# A nanobody against the helical face of a DUF3168 protein

The nanobody covers a patch of an Actinomycetes DUF3168 domain-containing protein built around a helix near the N-terminus. The helix presents a largely nonpolar face, flanked by a strand and by loops that carry acidic side chains.

Target sequence: MSTAAVPLLTAIFARLSGSAALQARGVRVYDEVPETAVTPYVTLGDPSELPSDQHDAQGLDVDLDLHVWSRYRGYKEAAEIVALLHAELDRKPLPVDGFTNVSIAAGGARYMRDPDPELRHGVAPFRVWLTVDSTP

Starting nanobody: EVQLVESGGGLVQAGGSLRLFCAASGFTDSDYAMAWLRQAPGKRREWVALITPRGYAYYADSVKDRFTISRDNAKNTVSLQMNSLKPEDTAIYFCARVRFFRLILWGQGTQVTVSS

Numbering is sequential along each chain and follows no antibody scheme. All structures and binding effects here come from computed models of the complex, not from measurement.

At the start, the binder's W47, L50, Y58 and F101 lie against the helix, around target F13 and A14. CDR2 also reaches the target loop bearing P95 and D97, CDR3 meets target D31 and E32, and the framework hydrogen-bonds to target G18, A20, G26 and R28. Each mutant is made from and compared with the template, the best design so far.

## 1. L50H + F101M

With L50H in CDR2 and F101M in CDR3, the mutant is predicted to bind much more weakly. Both original side chains rest on target F13, and F101 also reaches target L9, T10, D31 and L44. The mutant cannot be placed reliably. A polar histidine may suit this greasy surface poorly, but the substitutions cannot be separated.

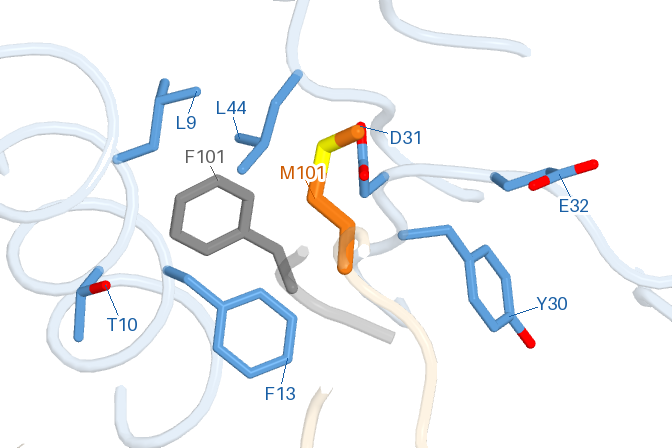
F101M overlaid on the template's pose, with the old side chain gray, the new one orange, and target residues including L9, F13 and L44 blue. Here and below, any dashes link polar atoms that lie close in one sampled model; only those that persist from model to model count as bonds in the text.

## 2. L50W + R54Y

The CDR2 pair L50W + R54Y is expected to reduce affinity sharply. Tyrosine cannot reproduce the salt bridge from R54 to target D97, and tryptophan may crowd the space beside target F13. Without a dependable model of the complex, both explanations remain inferences.

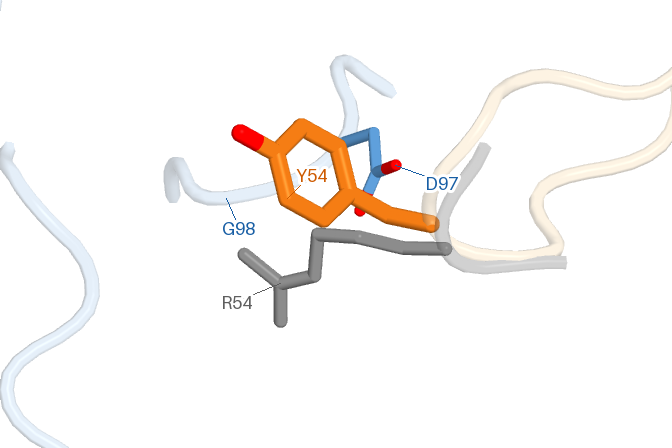
R54Y overlaid on the template's pose, beside target D97 and G98.

## 3. R102S

R102S, in CDR3, has a positive predicted effect and enters the template. Serine gives up a salt bridge to target E32 and only grazes that residue. Meanwhile binder W47 shifts from target F13 to A14 and G18, and binder L50 picks up target T10. Perhaps this reseating on the helix is worth more than the ion pair.

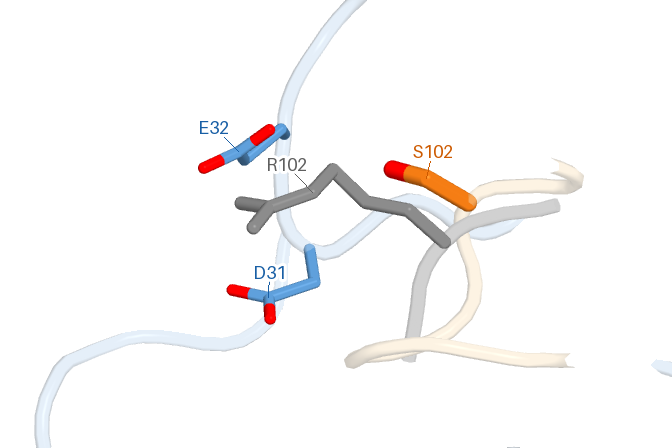
R102S beside target D31 and E32.

## 4. R54N + S102L

Combining R54N in CDR2 with S102L in CDR3 gives weaker predicted binding. The shorter, neutral asparagine loses the salt bridge and hardly reaches target D97, while leucine engages target E32 no better than serine. Binder L50 also leaves target T10, so contacts are lost with no visible compensation.

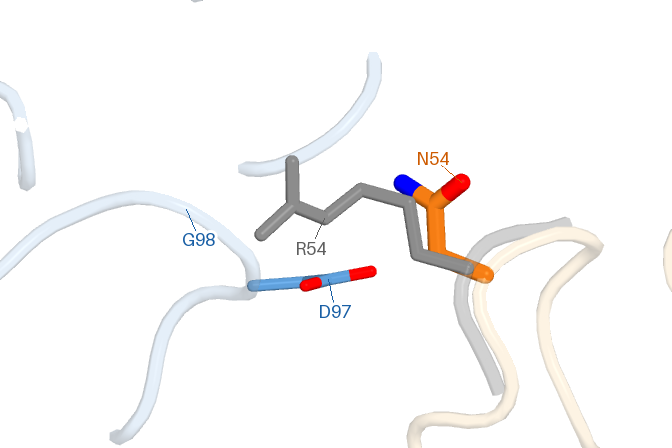
R54N near target D97 and G98.

## 5. F101L + L103I

The CDR3 mutant F101L + L103I is predicted to bind more tightly and becomes the template. L101 keeps the contacts with target L9, T10, F13 and D31, losing only L44. Position 103 makes no lasting contact before or after. The smaller leucine may fit more comfortably, though an indirect contribution from I103 is possible.

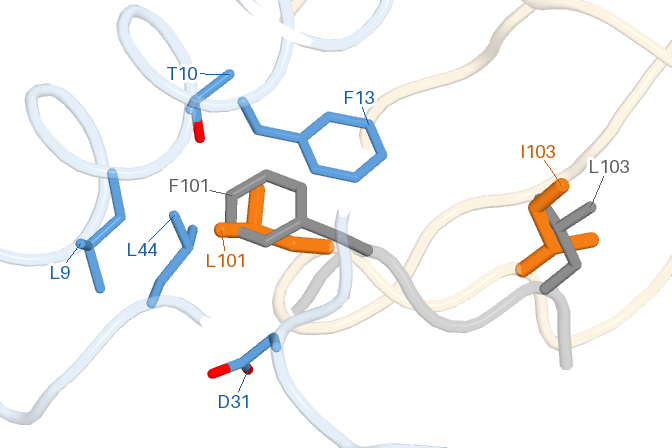
F101L + L103I with target L9, T10, F13, D31 and L44.

## 6. Y56K + Y58H + L101T

For Y56K + Y58H + L101T, the predicted effect is strongly negative. In the template's CDR2, Y56 lies on target P95 and D97, while Y58 covers target A11 and A14 and hydrogen-bonds to the backbone of P95 and D97. The mutant has no trustworthy pose, plausibly because it sheds nonpolar surface in both CDR2 and CDR3.

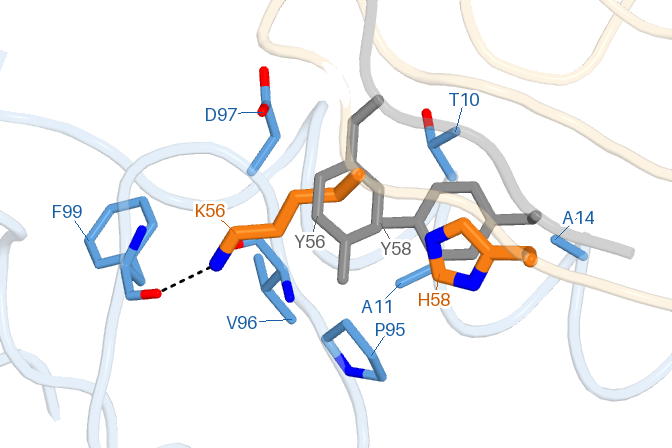
Y56K + Y58H with target A11, A14, P95 and D97.

## 7. Y56T + Y58I + S102H

Much weaker binding is predicted for Y56T + Y58I + S102H. No convincing complex emerges. Isoleucine at 58 stays hydrophobic but lacks the reach and hydroxyl that let tyrosine link the target's helix and loop. That may matter, although position 56 also loses its ring and the residue near target E32 changes too.

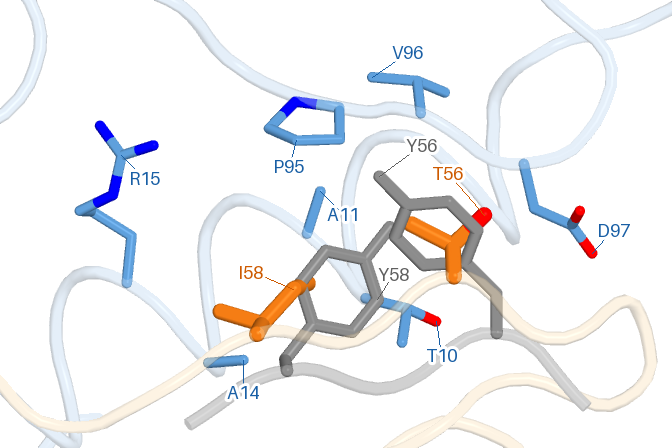
Y56T + Y58I near target A11, A14, P95 and D97.

## 8. R54L + F100W

R54L in CDR2 together with F100W in CDR3 is expected to reduce affinity greatly. Leucine still lies against target D97, but offers hydrocarbon to a carboxylate that had a salt bridge, probably a poor exchange. Tryptophan settles on target V6, whereas phenylalanine only brushed target D31. Either substitution could contribute to the loss.

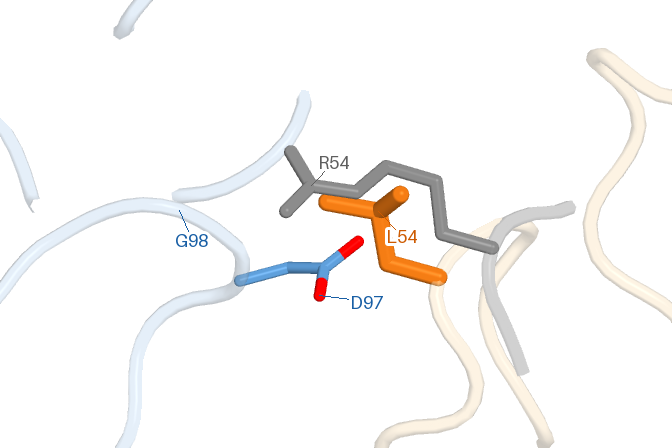
R54L beside target D97 and G98.

## 9. D29F + R54G

The predicted effect of D29F in CDR1 with R54G in CDR2 is negative. Position 29 stays clear of the target, and glycine leaves only a glancing contact with target D97. Binder F100 gains a contact with target L9, apparently too little to offset the missing salt bridge or any indirect cost of F29.

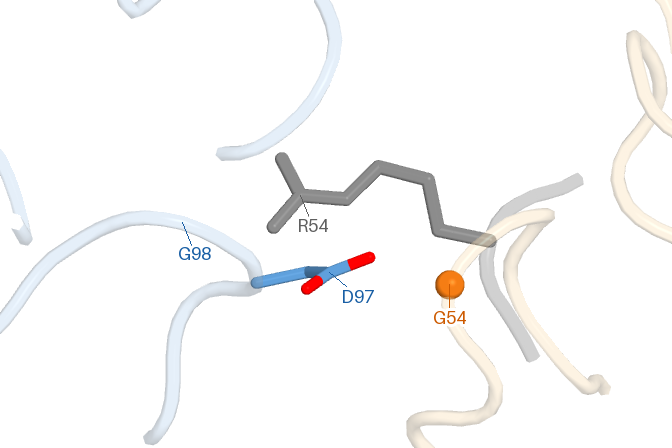
R54G with target D97 and G98.

## 10. Y56E + Y58M

With Y56E + Y58M in CDR2, the nanobody is predicted to bind far more weakly. Its placement is uncertain, so only the old contacts offer guidance. Glutamate would bring a negative charge toward target D97, and methionine cannot make the tyrosine's hydrogen bonds to the target loop's backbone.

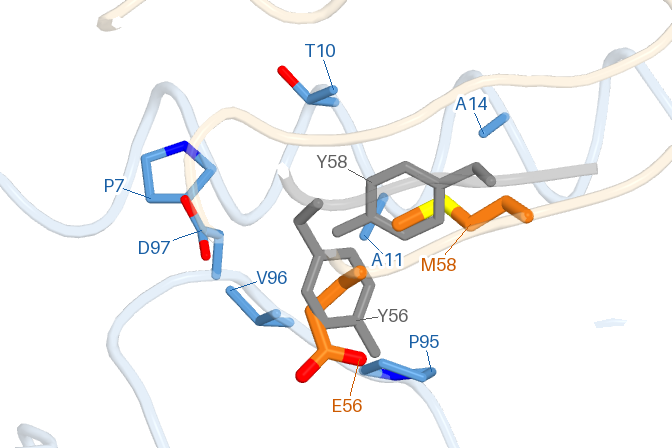
Y56E + Y58M with target A11, A14, P95 and D97.

## 11. R54G + Y56N + L101I

R54G + Y56N + L101I is expected to enhance affinity, and all three are carried forward. Target D97 now takes hydrogen bonds from the backbone of G54 and from N56, which retains the contact with target P95. I101 touches target F13, D31 and L44, releasing L9 and T10. Binder F100 gains a backbone hydrogen bond to target T10, and binder D61 settles against target A20.

R54G also appears in mutant 9, so its company matters. Glycine and asparagine together may let CDR2 close around D97 and replace the salt bridge with hydrogen bonds.

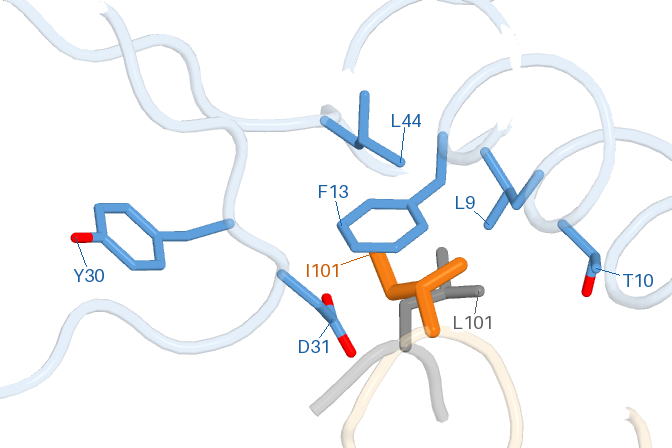
L101I among target L9, T10, F13, D31 and L44.

## 12. N56F + I101R

N56F + I101R has a large negative predicted effect. Phenylalanine covers target P95 and D97 but forfeits the hydrogen bond. Arginine forms a salt bridge with target D31, yet lies against the nonpolar target L9 and F13, where a charge may be costly. The backbone hydrogen bonds from binder R45 to target R28 and from binder F100 to target T10 also disappear.

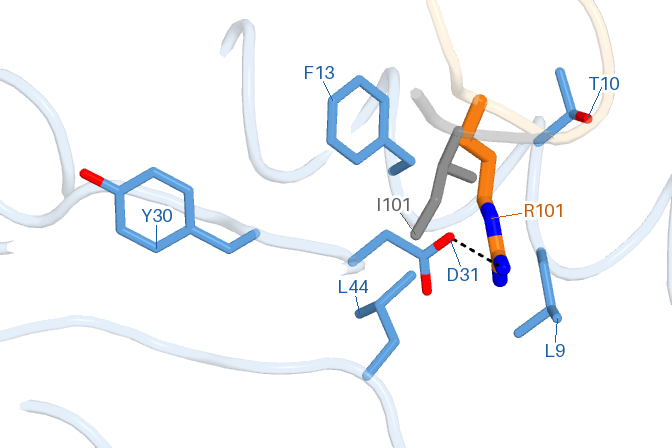
I101R with target L9, F13 and D31.

## 13. L50I + G55D

The CDR2 mutant L50I + G55D is predicted to bind more weakly. Position 50 contacts target A14 either way, and position 55 loses only a marginal contact with target D97. The contacts explain little here, though replacing glycine could strain the turn.

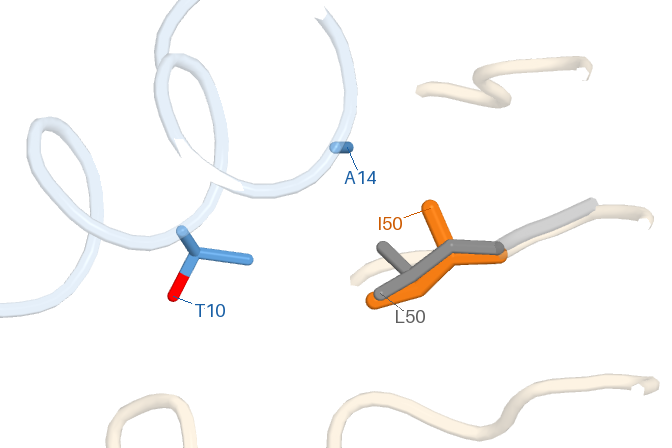
L50I beside target T10 and A14.

## 14. I101L

I101L, in CDR3, leaves predicted binding essentially unchanged, and the template stays. Leucine trades target L44 for L9 and T10, while binder F100 loses its backbone hydrogen bond to T10. The gains and losses seem to balance.

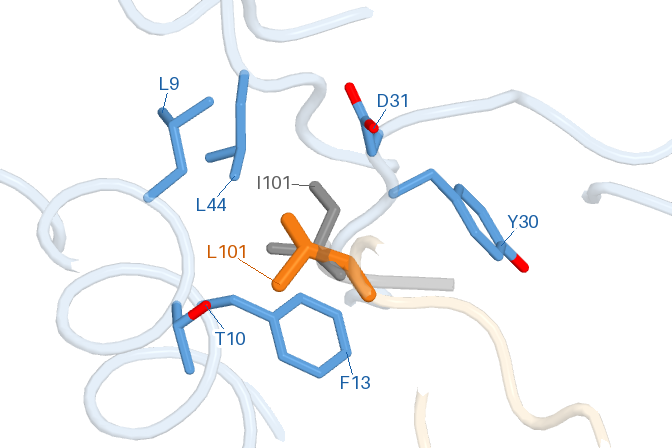
I101L among target L9, T10, F13 and L44.

## 15. V98L + I101L

Tighter binding is predicted for the CDR3 pair V98L + I101L, which becomes the template. The changes around L101 repeat those of mutant 14, so the gain points to V98L, at least alongside L101. Valine had no stable target contact and L98 merely skims target F13, so the benefit may be indirect, perhaps through support of the loop.

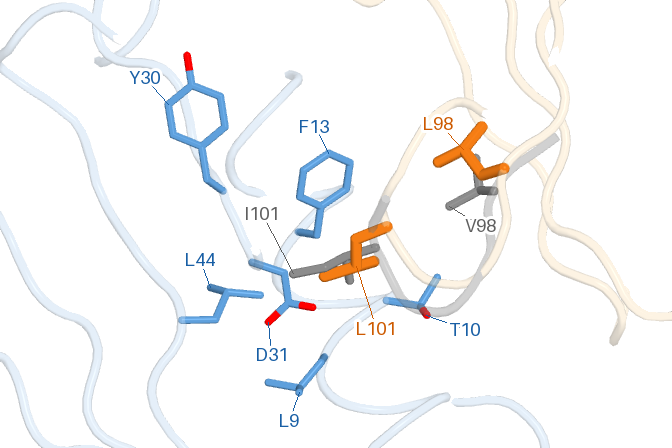
V98L + I101L with target L9, T10, F13 and D31.

## 16. Y58K + F100Y

Y58K in CDR2 with F100Y in CDR3 is expected to reduce affinity severely. In the template, Y58 bridges target A11 and A14 to the P95 backbone, and F100 rests on target V6, L9 and D31. The mutant finds no reliable binding mode. A flexible, charged lysine seems a poor substitute for a ring lying on alanines.

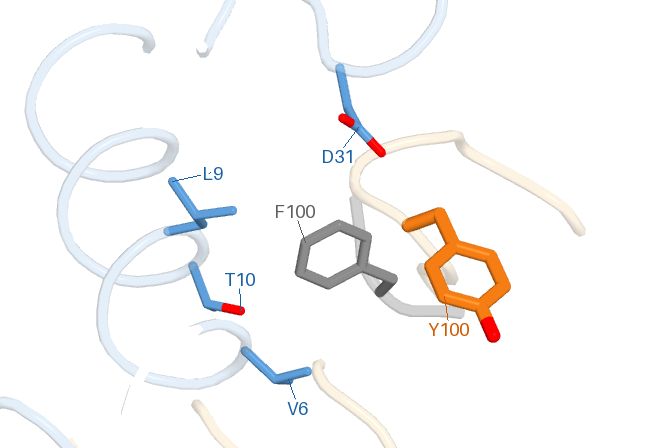
F100Y overlaid on the template's pose, with target V6, L9, T10 and D31.

## 17. F100Y

On its own, F100Y has a neutral predicted effect and is not retained. Tyrosine keeps target V6 and L9 while losing D31. This tolerance implicates Y58K as the main liability in mutant 16.

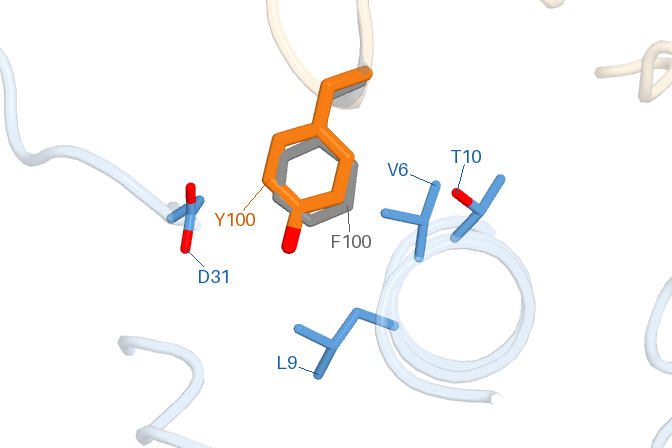
F100Y beside target V6, L9, T10 and D31.

## 18. N56S + F100Y + L101F

The mutant N56S + F100Y + L101F is predicted to bind much more weakly. Serine keeps a hydrogen bond to target D97 but no longer reaches P95. F101 adds target L44, while Y100 holds only target V6. Since F100Y alone is neutral, suspicion falls on the lost P95 contact or on crowding between the adjacent rings in this version of CDR3.

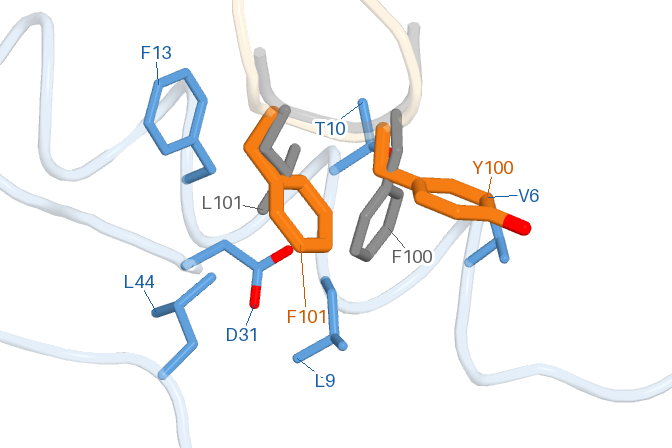
F100Y + L101F with target V6, L9, F13 and L44.

## What this target wants from a binder

The best design overall is mutant 15, which is predicted to bind far more tightly than the start and has a confidently modelled interface. It carries R54G + Y56N + V98L + F101L + R102S + L103I.

Final nanobody: EVQLVESGGGLVQAGGSLRLFCAASGFTDSDYAMAWLRQAPGKRREWVALITPGGNAYYADSVKDRFTISRDNAKNTVSLQMNSLKPEDTAIYFCARLRFLSIILWGQGTQVTVSS

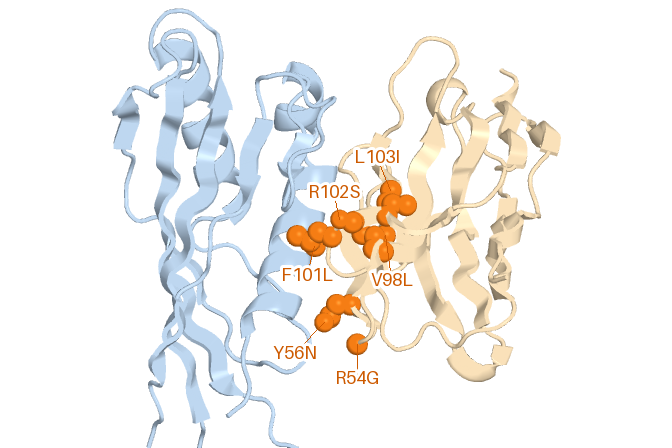
The final complex, with the target pale blue, the binder pale orange and the side chains that differ from the start as orange spheres.

The predictions favor nonpolar cover for the target helix: leucine or isoleucine at binder 101 against target F13, leucine nearby at 98, and phenylalanine or tyrosine at 100 over target V6 and L9. They also favor keeping binder Y58, which links the helix to the P95 backbone. Every mutant lacking it fares much worse, although it is never changed alone.

Around target D97, the preferred arrangement is a compact set of hydrogen bonds from binder T52, G54 and N56. Framework R44, R45, E46, W47, A60 and D61 complete the interface, but none is varied.

The models discourage replacing binder L50, putting a polar or charged residue at 101, and removing a polar partner of target D97 without supplying another, though that evidence comes from combined substitutions. They give little reason to chase salt bridges: serine outperforms arginine at binder 102, and the best design relies on packing and hydrogen bonds.